Mutating a nanobody against an abalone thioredoxin-like protein

The target is a thioredoxin-like protein, possibly one domain of a larger chain, from the abalone genus Haliotis. The binder is a 126-residue nanobody, numbered sequentially rather than by an antibody scheme.

Target sequence: MQMLTTKAGFDQALASSAGLVVVFFTADWSGPCRMMKPEAELMATKYSNVAFFMVNVDENSDTAEKCKIEGLPTFKFYKNGTEVDSLVGASGAGFEDKITHNQ

Starting nanobody: QVQLQESGGGLVQAGGSLRLSCAASGNISRIAIYGWYRQAPGKERELVASITNDGITGYADSVKGRFTISRDNAKNTVYLQMNSLKPEDTAVYYCAAGRFYDVFNLLGTESGYDYWGQGTQVTVSS

Folding the sequences together gives this model.
């Protein structure tokens, strides 16, 4: 799962993706984020037609600010460059339900 | 850049009360959470209370029922009301602010706070 390290890279990832895009906003100091990472990797493998990316909020804070991220973990869902859904404080089951619903 | 300035510390007898204030200035629109930490001599810094932008609060077990964190958005100020003070509450108290917080642990970790005040001393005499 690719880490997007700049706002420009984030914008390019959304613009170049044809289907559903999922972005995982994370921080190294967040235990729940560390626990959710393997779940996100599993979903990236299972839903190969969905593009999955990560943003570290401390390393790419301009992107996190633009997306209005406050609570972690947060997943944002995009189609055609537009946010279609979000999930704050994700669980594994809730995360997969959001993927299938927005496909 | 965010600057945090604590005030209200001092000497108080056990059983007494103090109210700490933390005035926030600068680019505060990005702050998602405020916290009060304390550090007693020879001890690690510990989180005491936190409050999110939405007003959700967290407290350490050692202060529940005695301390109250609150926020005045018009003054950009966070307060810590400390009642029924004990000698064990003696510490330097620090205001902290973070741009992000852990939804499942509102007390959080020290690493999640981006900005720190210089501290105010609270001394509780027996």
């Amino acid at each position: 799962m690719q880490m997007l390290t700049t706002k420009a890279g984030f914008d390019q990832a959304l613009a170049s993706s044809a289907g559903l895009v999922v972005v995982f906003f994370t921080a190294d100091w967040s235990g729940p984020c560390r626990m959710m990472k393997p779940e996100a990797e599993l979903m990236a493998t299972k839903y190969s037609n969905v593009a999955f990316f990560m943003v570290n909020v401390d390393e790419n804070s301009d992107t996190a600010e633009k997306c209005k991220i406050e609570g972690l973990p947060t997943f944002k869902f995009y189609k055609n460059g537009t946010e279609v859904d979000s999930l704050v404080g994700a669980s594994g089951a809730g995360f997969e339900d959001k993927i299938t619903h927005n496909q | 850049q965010v600057q945090l300035q604590e005030s209200g510390g001092g000497l108080v007898q056990a059983g007494g009360s103090l109210r700490l204030s933390c005035a926030a200035s600068g680019n505060i629109s990005r702050i998602a959470i405020y916290g009060w930490y304390r550090q007693a001599p020879g001890k690690e810094r510990e989180l005491v209370a936190s409050i999110t932008n939405d007003g959700i609060t967290g407290y350490a077990d050692s202060v529940k029922g005695r301390f109250t964190i609150s926020r005045d958005n018009a003054k950009n100020t966070v307060y810590l009301q400390m009642n029924s003070l004990k000698p064990e509450d003696t510490a330097v108290y620090y205001c902290a602010a973070g741009r992000f917080y852990d939804v499942f642990n509102l007390l959080g970790t020290e690493s999640g706070y981006d900005y720190w005040g210089q501290g105010t001393q609270v001394t509780v005499s027996s």

The site spans the target's Trp29 to Pro32, Val57 to Glu65, Ile69 to Pro73 and Val88 to Ala90. All structures and binding effects here are computed, not measured, and could be mistaken.

At the start, the nanobody's CDR3 makes most of the contacts, with Arg99 through Phe104 lying across the site. Arg30 in CDR1 and Asn53 in CDR2 reach the target's Glu65 and Glu70, respectively. Each step mutates the best design so far, the incumbent, and is judged against it.

From what the model says, F104D likely enhances binding. The binder's Phe104 rests against target Pro32, Pro73 and Gly89, whereas aspartate hydrogen-bonds to the backbone of Ala90. Nearby, binder Phe100, Asp102 and Val103 pick up contacts, though Val103 loses its packing against target Leu72. A small polar side chain may let the loop settle better. This becomes the incumbent.

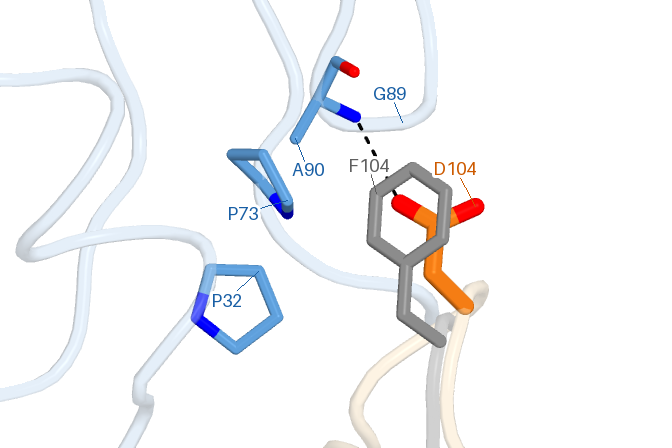
F104D near target Pro32, Pro73, Gly89 and Ala90, with the old side chain gray, the new one orange and target residues blue. Dashes in these pictures mark polar contacts in a single prediction; the text follows the consensus of the predictions, so the two can differ.

With R99N/Y101E, the binder is predicted to fall far behind the incumbent. The mutations remove Arg99's salt bridge to target Asp58 and put an acid where Tyr101 lies against target Glu70 and Gly71. Charge repulsion is plausible, but the model cannot place this variant reliably.

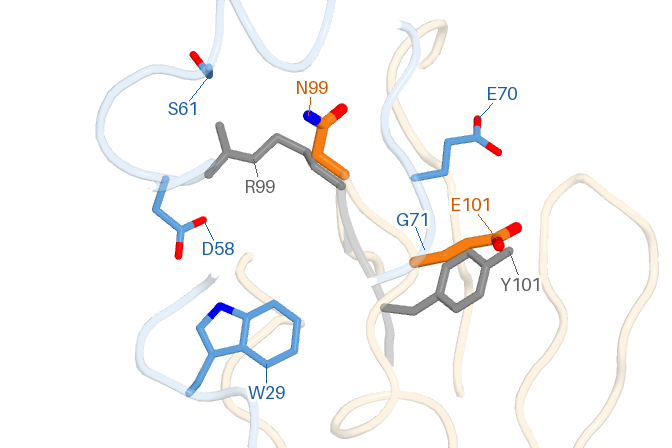
R99N/Y101E laid onto the earlier pose, near target Asp58, Glu70 and Gly71.

Here's what Y101G does in the prediction: it lowers affinity sharply. The binder's Tyr101 pairs its backbone with those of target Glu70 and Leu72. Glycine could in principle do the same, yet no dependable pose emerges, suggesting that the ring's packing or the residue's greater stiffness holds the pairing in place.

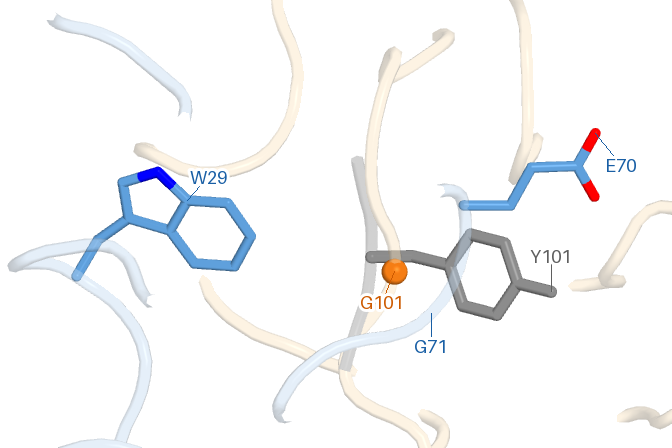
Y101G beside target Trp29, Glu70 and Gly71.

The model suggests that T109N/G112P has little effect on binding. Binder position 109 loses its hydrogen bond to the backbone of target Trp29, while Pro112 leans on that tryptophan, which glycine only grazes. Binder Val103 regains its Leu72 packing, but Asp104 and Ser111 lose contacts. The changes may cancel, and the incumbent stays.

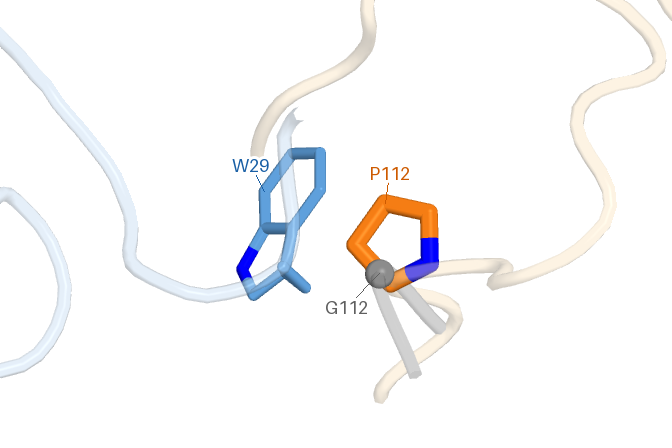
G112P next to target Trp29.

As long as R99Q/D104N is included, the binder is expected to underperform the incumbent. Its Asn104 keeps the hydrogen bond to target Ala90 and adds some packing, but Gln99 gives up Asp58 and just brushes Glu70. The missing salt bridge is the likelier cause, though the two mutations are not separated.

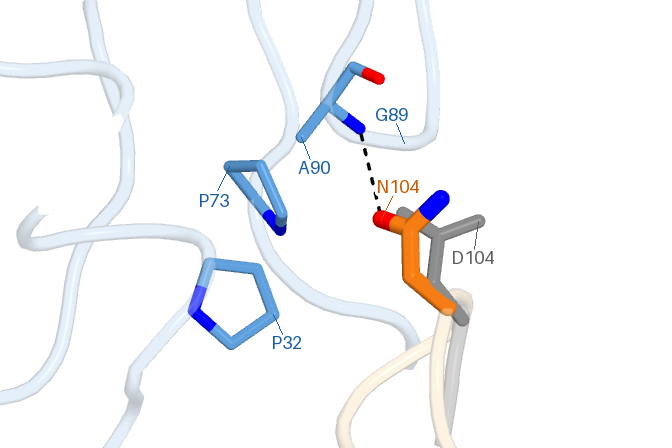
D104N among target Pro32, Pro73, Gly89 and Ala90.

T52I/T109P raises this binder's predicted affinity. Position 52, in CDR2, has no lasting hold on the target with either residue. At 109, a hydrogen bond to target Trp29 gives way to proline lying against it. Proline rings often sit well on aromatics, although either mutation could contribute. Both are carried forward.

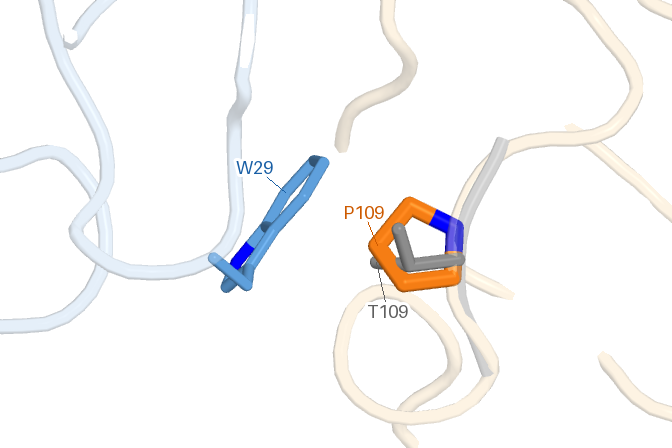
T109P beside target Trp29.

Going by the model, F100Y/G108Q/G112P likely weakens binding greatly. The binder's Tyr100 keeps phenylalanine's neighbors, and position 108 stays clear of the target. Pro112 now meets target Trp29, while Pro109 loses it. Replacing two glycines may strain CDR3, but the contacts alone do not explain so large a drop.

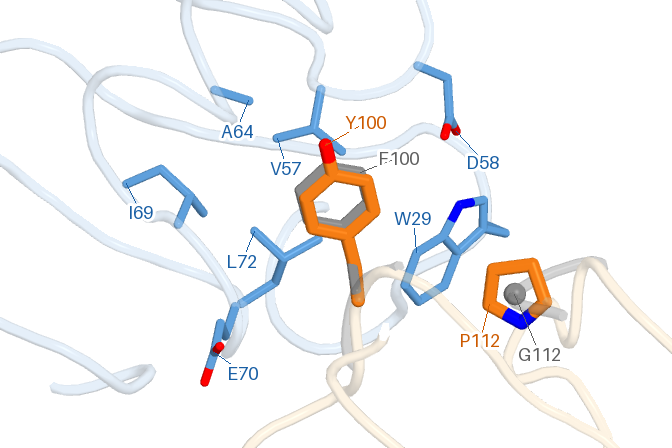
F100Y and G112P with target Trp29, Val57, Ala64, Ile69 and Leu72.

Carrying R99K/G112Y, the binder is predicted to trail the incumbent. Its Lys99 keeps the positive charge but not the bridge to target Asp58. Tyr112 settles against target Trp29, while binder Pro109, Val103 and Asp104 each lose a contact. Charge alone may be insufficient at 99, and bulk at 112 may displace the loop.

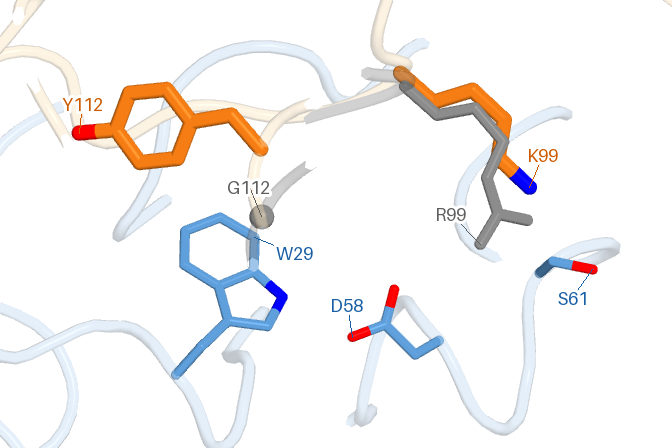
R99K/G112Y near target Trp29, Asp58 and Ser61.

Here's what R30Q does: it leaves computed affinity about unchanged. The binder's Arg30 forms a salt bridge with target Glu65, and glutamine makes no persistent contact. That bridge seems to be worth little, perhaps because water competes for it. The incumbent keeps arginine.

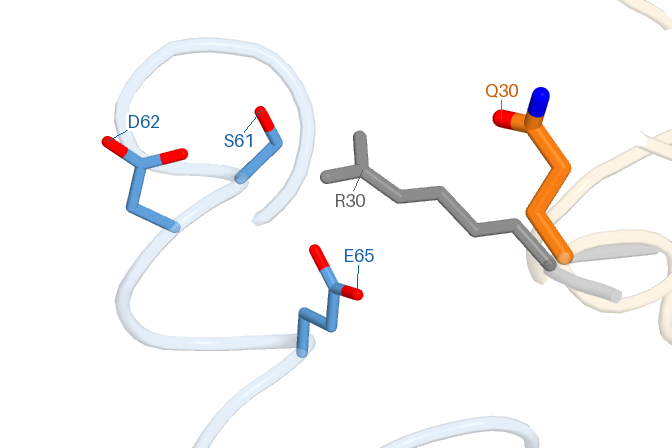
R30Q opposite target Ser61, Asp62 and Glu65.

From what the model says, F100L/D102G/G112A likely diminishes binding severely. The binder's Leu100 still reaches target Val57, Ile69 and Glu70, but loses Trp29, Ala64 and Leu72. Gly102 drops aspartate's hydrogen bond to target Ser30, and Ala112 only skims Trp29. Binder Asn53 and Val103 also lose contacts, and new ones from Arg99 and Asp104 apparently cannot compensate.

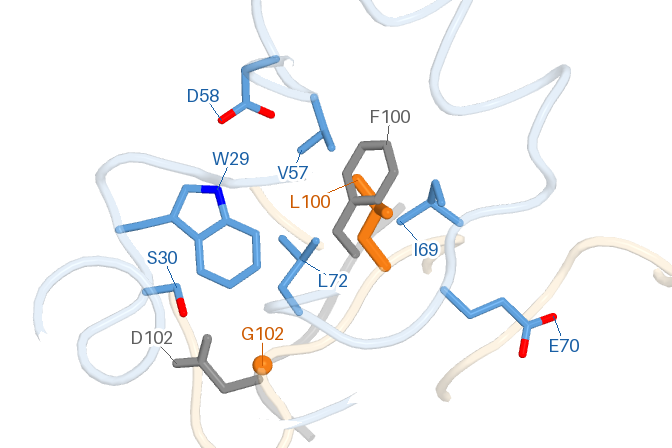
F100L and D102G with target Trp29, Ser30, Val57, Ile69 and Leu72.

With R99D/Y101F/D104S in place, the binder is expected to do far worse than the incumbent. Its Phe101 preserves tyrosine's contacts, while Ser104 loses the bond to target Ala90. Asp99 replaces the partner of target Asp58 with a like charge, making it the leading suspect.

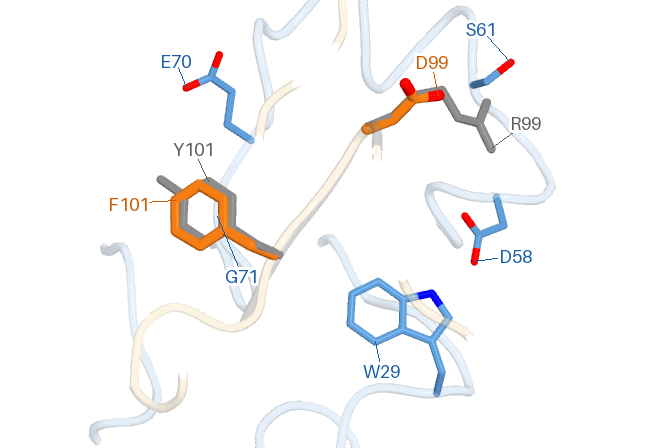
R99D and Y101F near target Asp58, Glu70 and Gly71.

R99L/D102E/S111T lowers the modelled affinity. The binder's Glu102 keeps the bond to target Ser30 and adds one to the Gly31 backbone, and Thr111 stays against Trp29. But Leu99 cannot pair with target Asp58, and Asp104 lets go of Ala90, which may outweigh the additions.

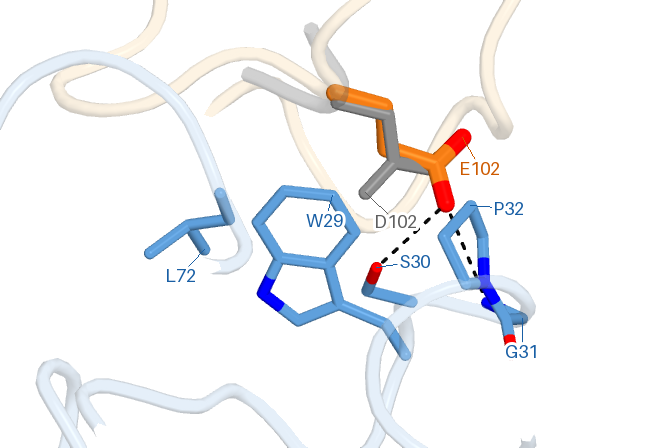
D102E beside target Trp29, Ser30, Gly31 and Pro32.

The model indicates that P109V likely weakens binding. Both binder residues lie against target Trp29, so the contacts do not account for the difference. Proline's ring shape, or its restraint on the loop backbone, probably offers something that a merely hydrophobic side chain lacks.

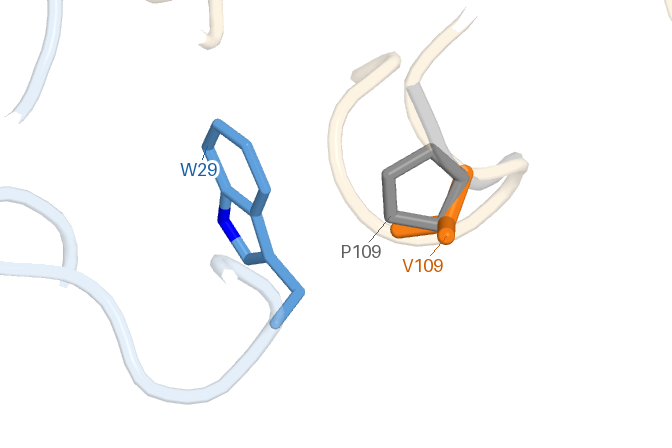
P109V against target Trp29.

As long as R30E/F100L/D104F is included, the binder is predicted to lag far behind the incumbent. The mutations put an acid opposite target Glu65, remove the ring at binder position 100 and undo the earlier gain at 104. Any of these could hurt, and the pose is too uncertain to tell.

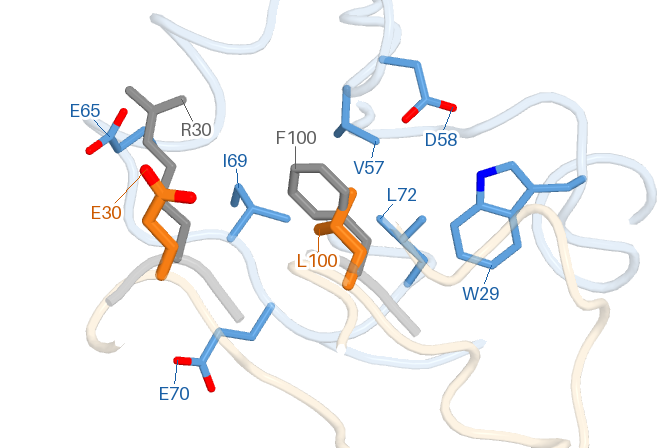
R30E and F100L with target Trp29, Val57, Glu65 and Leu72.

Here's what F100Y/D104S/S111R does: it keeps predicted affinity roughly level. The binder's Tyr100 holds the same contacts as phenylalanine, Arg111 takes over serine's contact with target Trp29, and Ser104 gives up the Ala90 bond. That bond seems dispensable in this combination, or its loss is offset. The incumbent stands.

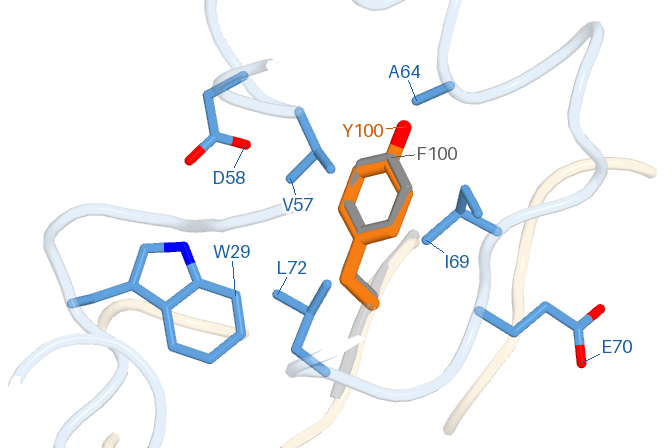
F100Y among target Trp29, Val57, Ala64, Ile69 and Leu72.

According to the model, I52V/F100Y/L107M likely strengthens binding. Binder positions 52 and 107 make no stable target contact before or after, Tyr100 keeps the same neighbors, and Val103 slips off target Gly89. The contacts leave the gain unexplained, and F100Y has now appeared with a loss, a tie and a gain. All three mutations enter the incumbent.

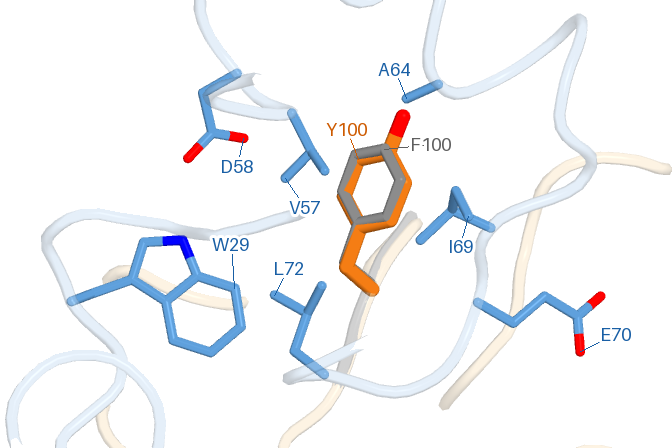
F100Y with target Trp29, Val57, Ile69, Glu70 and Leu72.

With N53Y/P109T/S111M, the binder is expected to underperform the incumbent badly. The mutations replace Asn53, which hydrogen-bonds to target Glu70, along with both binder residues resting on Trp29. Disturbing two parts of the interface may be too much, though no trustworthy pose is available to check.

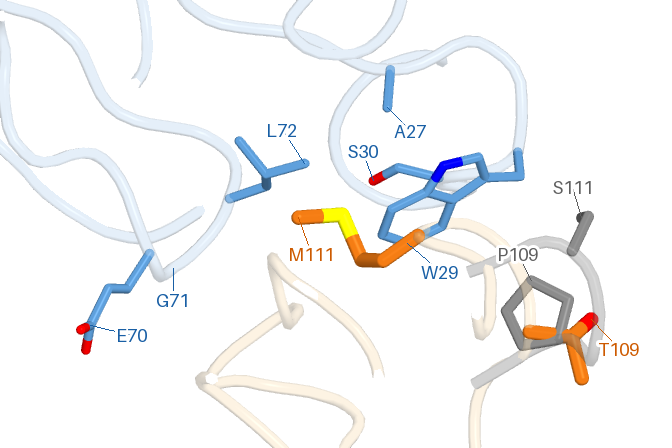
P109T and S111M laid onto the earlier pose, near target Ala27, Trp29 and Ser30.

D102E/D104N reduces this binder's computed affinity. Its Glu102 again adds contacts with target Trp29 and Gly31, and Val103 regains Gly89, but Asn104 loses the hydrogen bond to Ala90. Both variants with Glu102 lose that bond, so the longer side chain may shift the loop, although it is never tested alone.

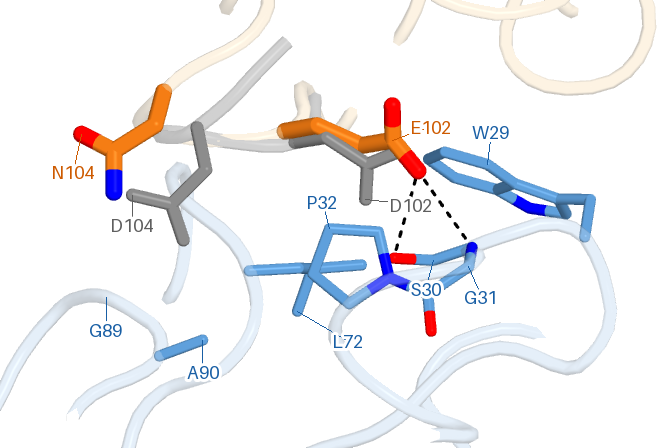
D102E/D104N near target Ser30, Gly31, Pro32 and Ala90.

The best design overall is the one made by I52V/F100Y/L107M. It differs from the start by T52V/F100Y/F104D/L107M/T109P, has a confidently modelled interface and is predicted to bind far better.

Final nanobody: QVQLQESGGGLVQAGGSLRLSCAASGNISRIAIYGWYRQAPGKERELVASIVNDGITGYADSVKGRFTISRDNAKNTVYLQMNSLKPEDTAVYYCAAGRYYDVDNLMGPESGYDYWGQGTQVTVSS

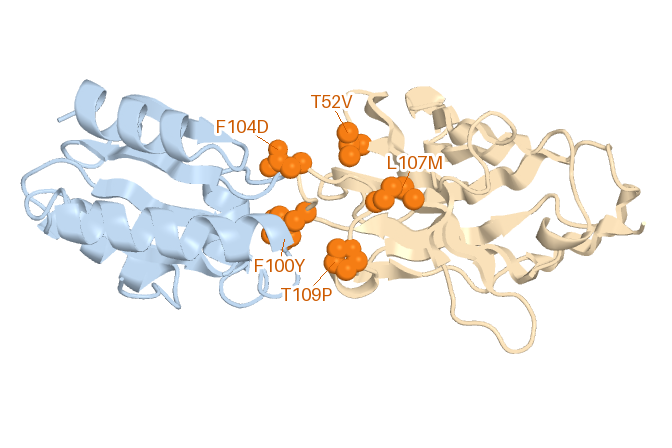
The final complex, with the target pale blue, the binder pale orange and side chains that differ from the start as orange spheres.

The predictions favor a binder anchored by CDR3. They favor arginine at 99 to meet target Asp58, since every variant replacing it fares worse, though always alongside other mutations. Position 100 suits phenylalanine or tyrosine, spanning target Trp29, Val57, Ala64, Ile69 and Leu72. Tyr101 and Val103 pair their backbones with the target's Glu70 to Leu72 stretch, and an aromatic ring at 101 appears to support this. Aspartate is favored at 102, facing target Ser30, and at 104, facing the Ala90 backbone. Proline is preferred at 109, against target Trp29, while the binder's Arg30 looks optional.

The same predictions argue against glycine at 101, phenylalanine at 104 and valine at 109. Less directly, they discourage leucine at 100 and acids facing the target's Asp58, Glu65 or Glu70. Extra contacts from binder positions 102 or 112 bring no predicted gain in the combinations tried, where they come with lost contacts elsewhere in the loop.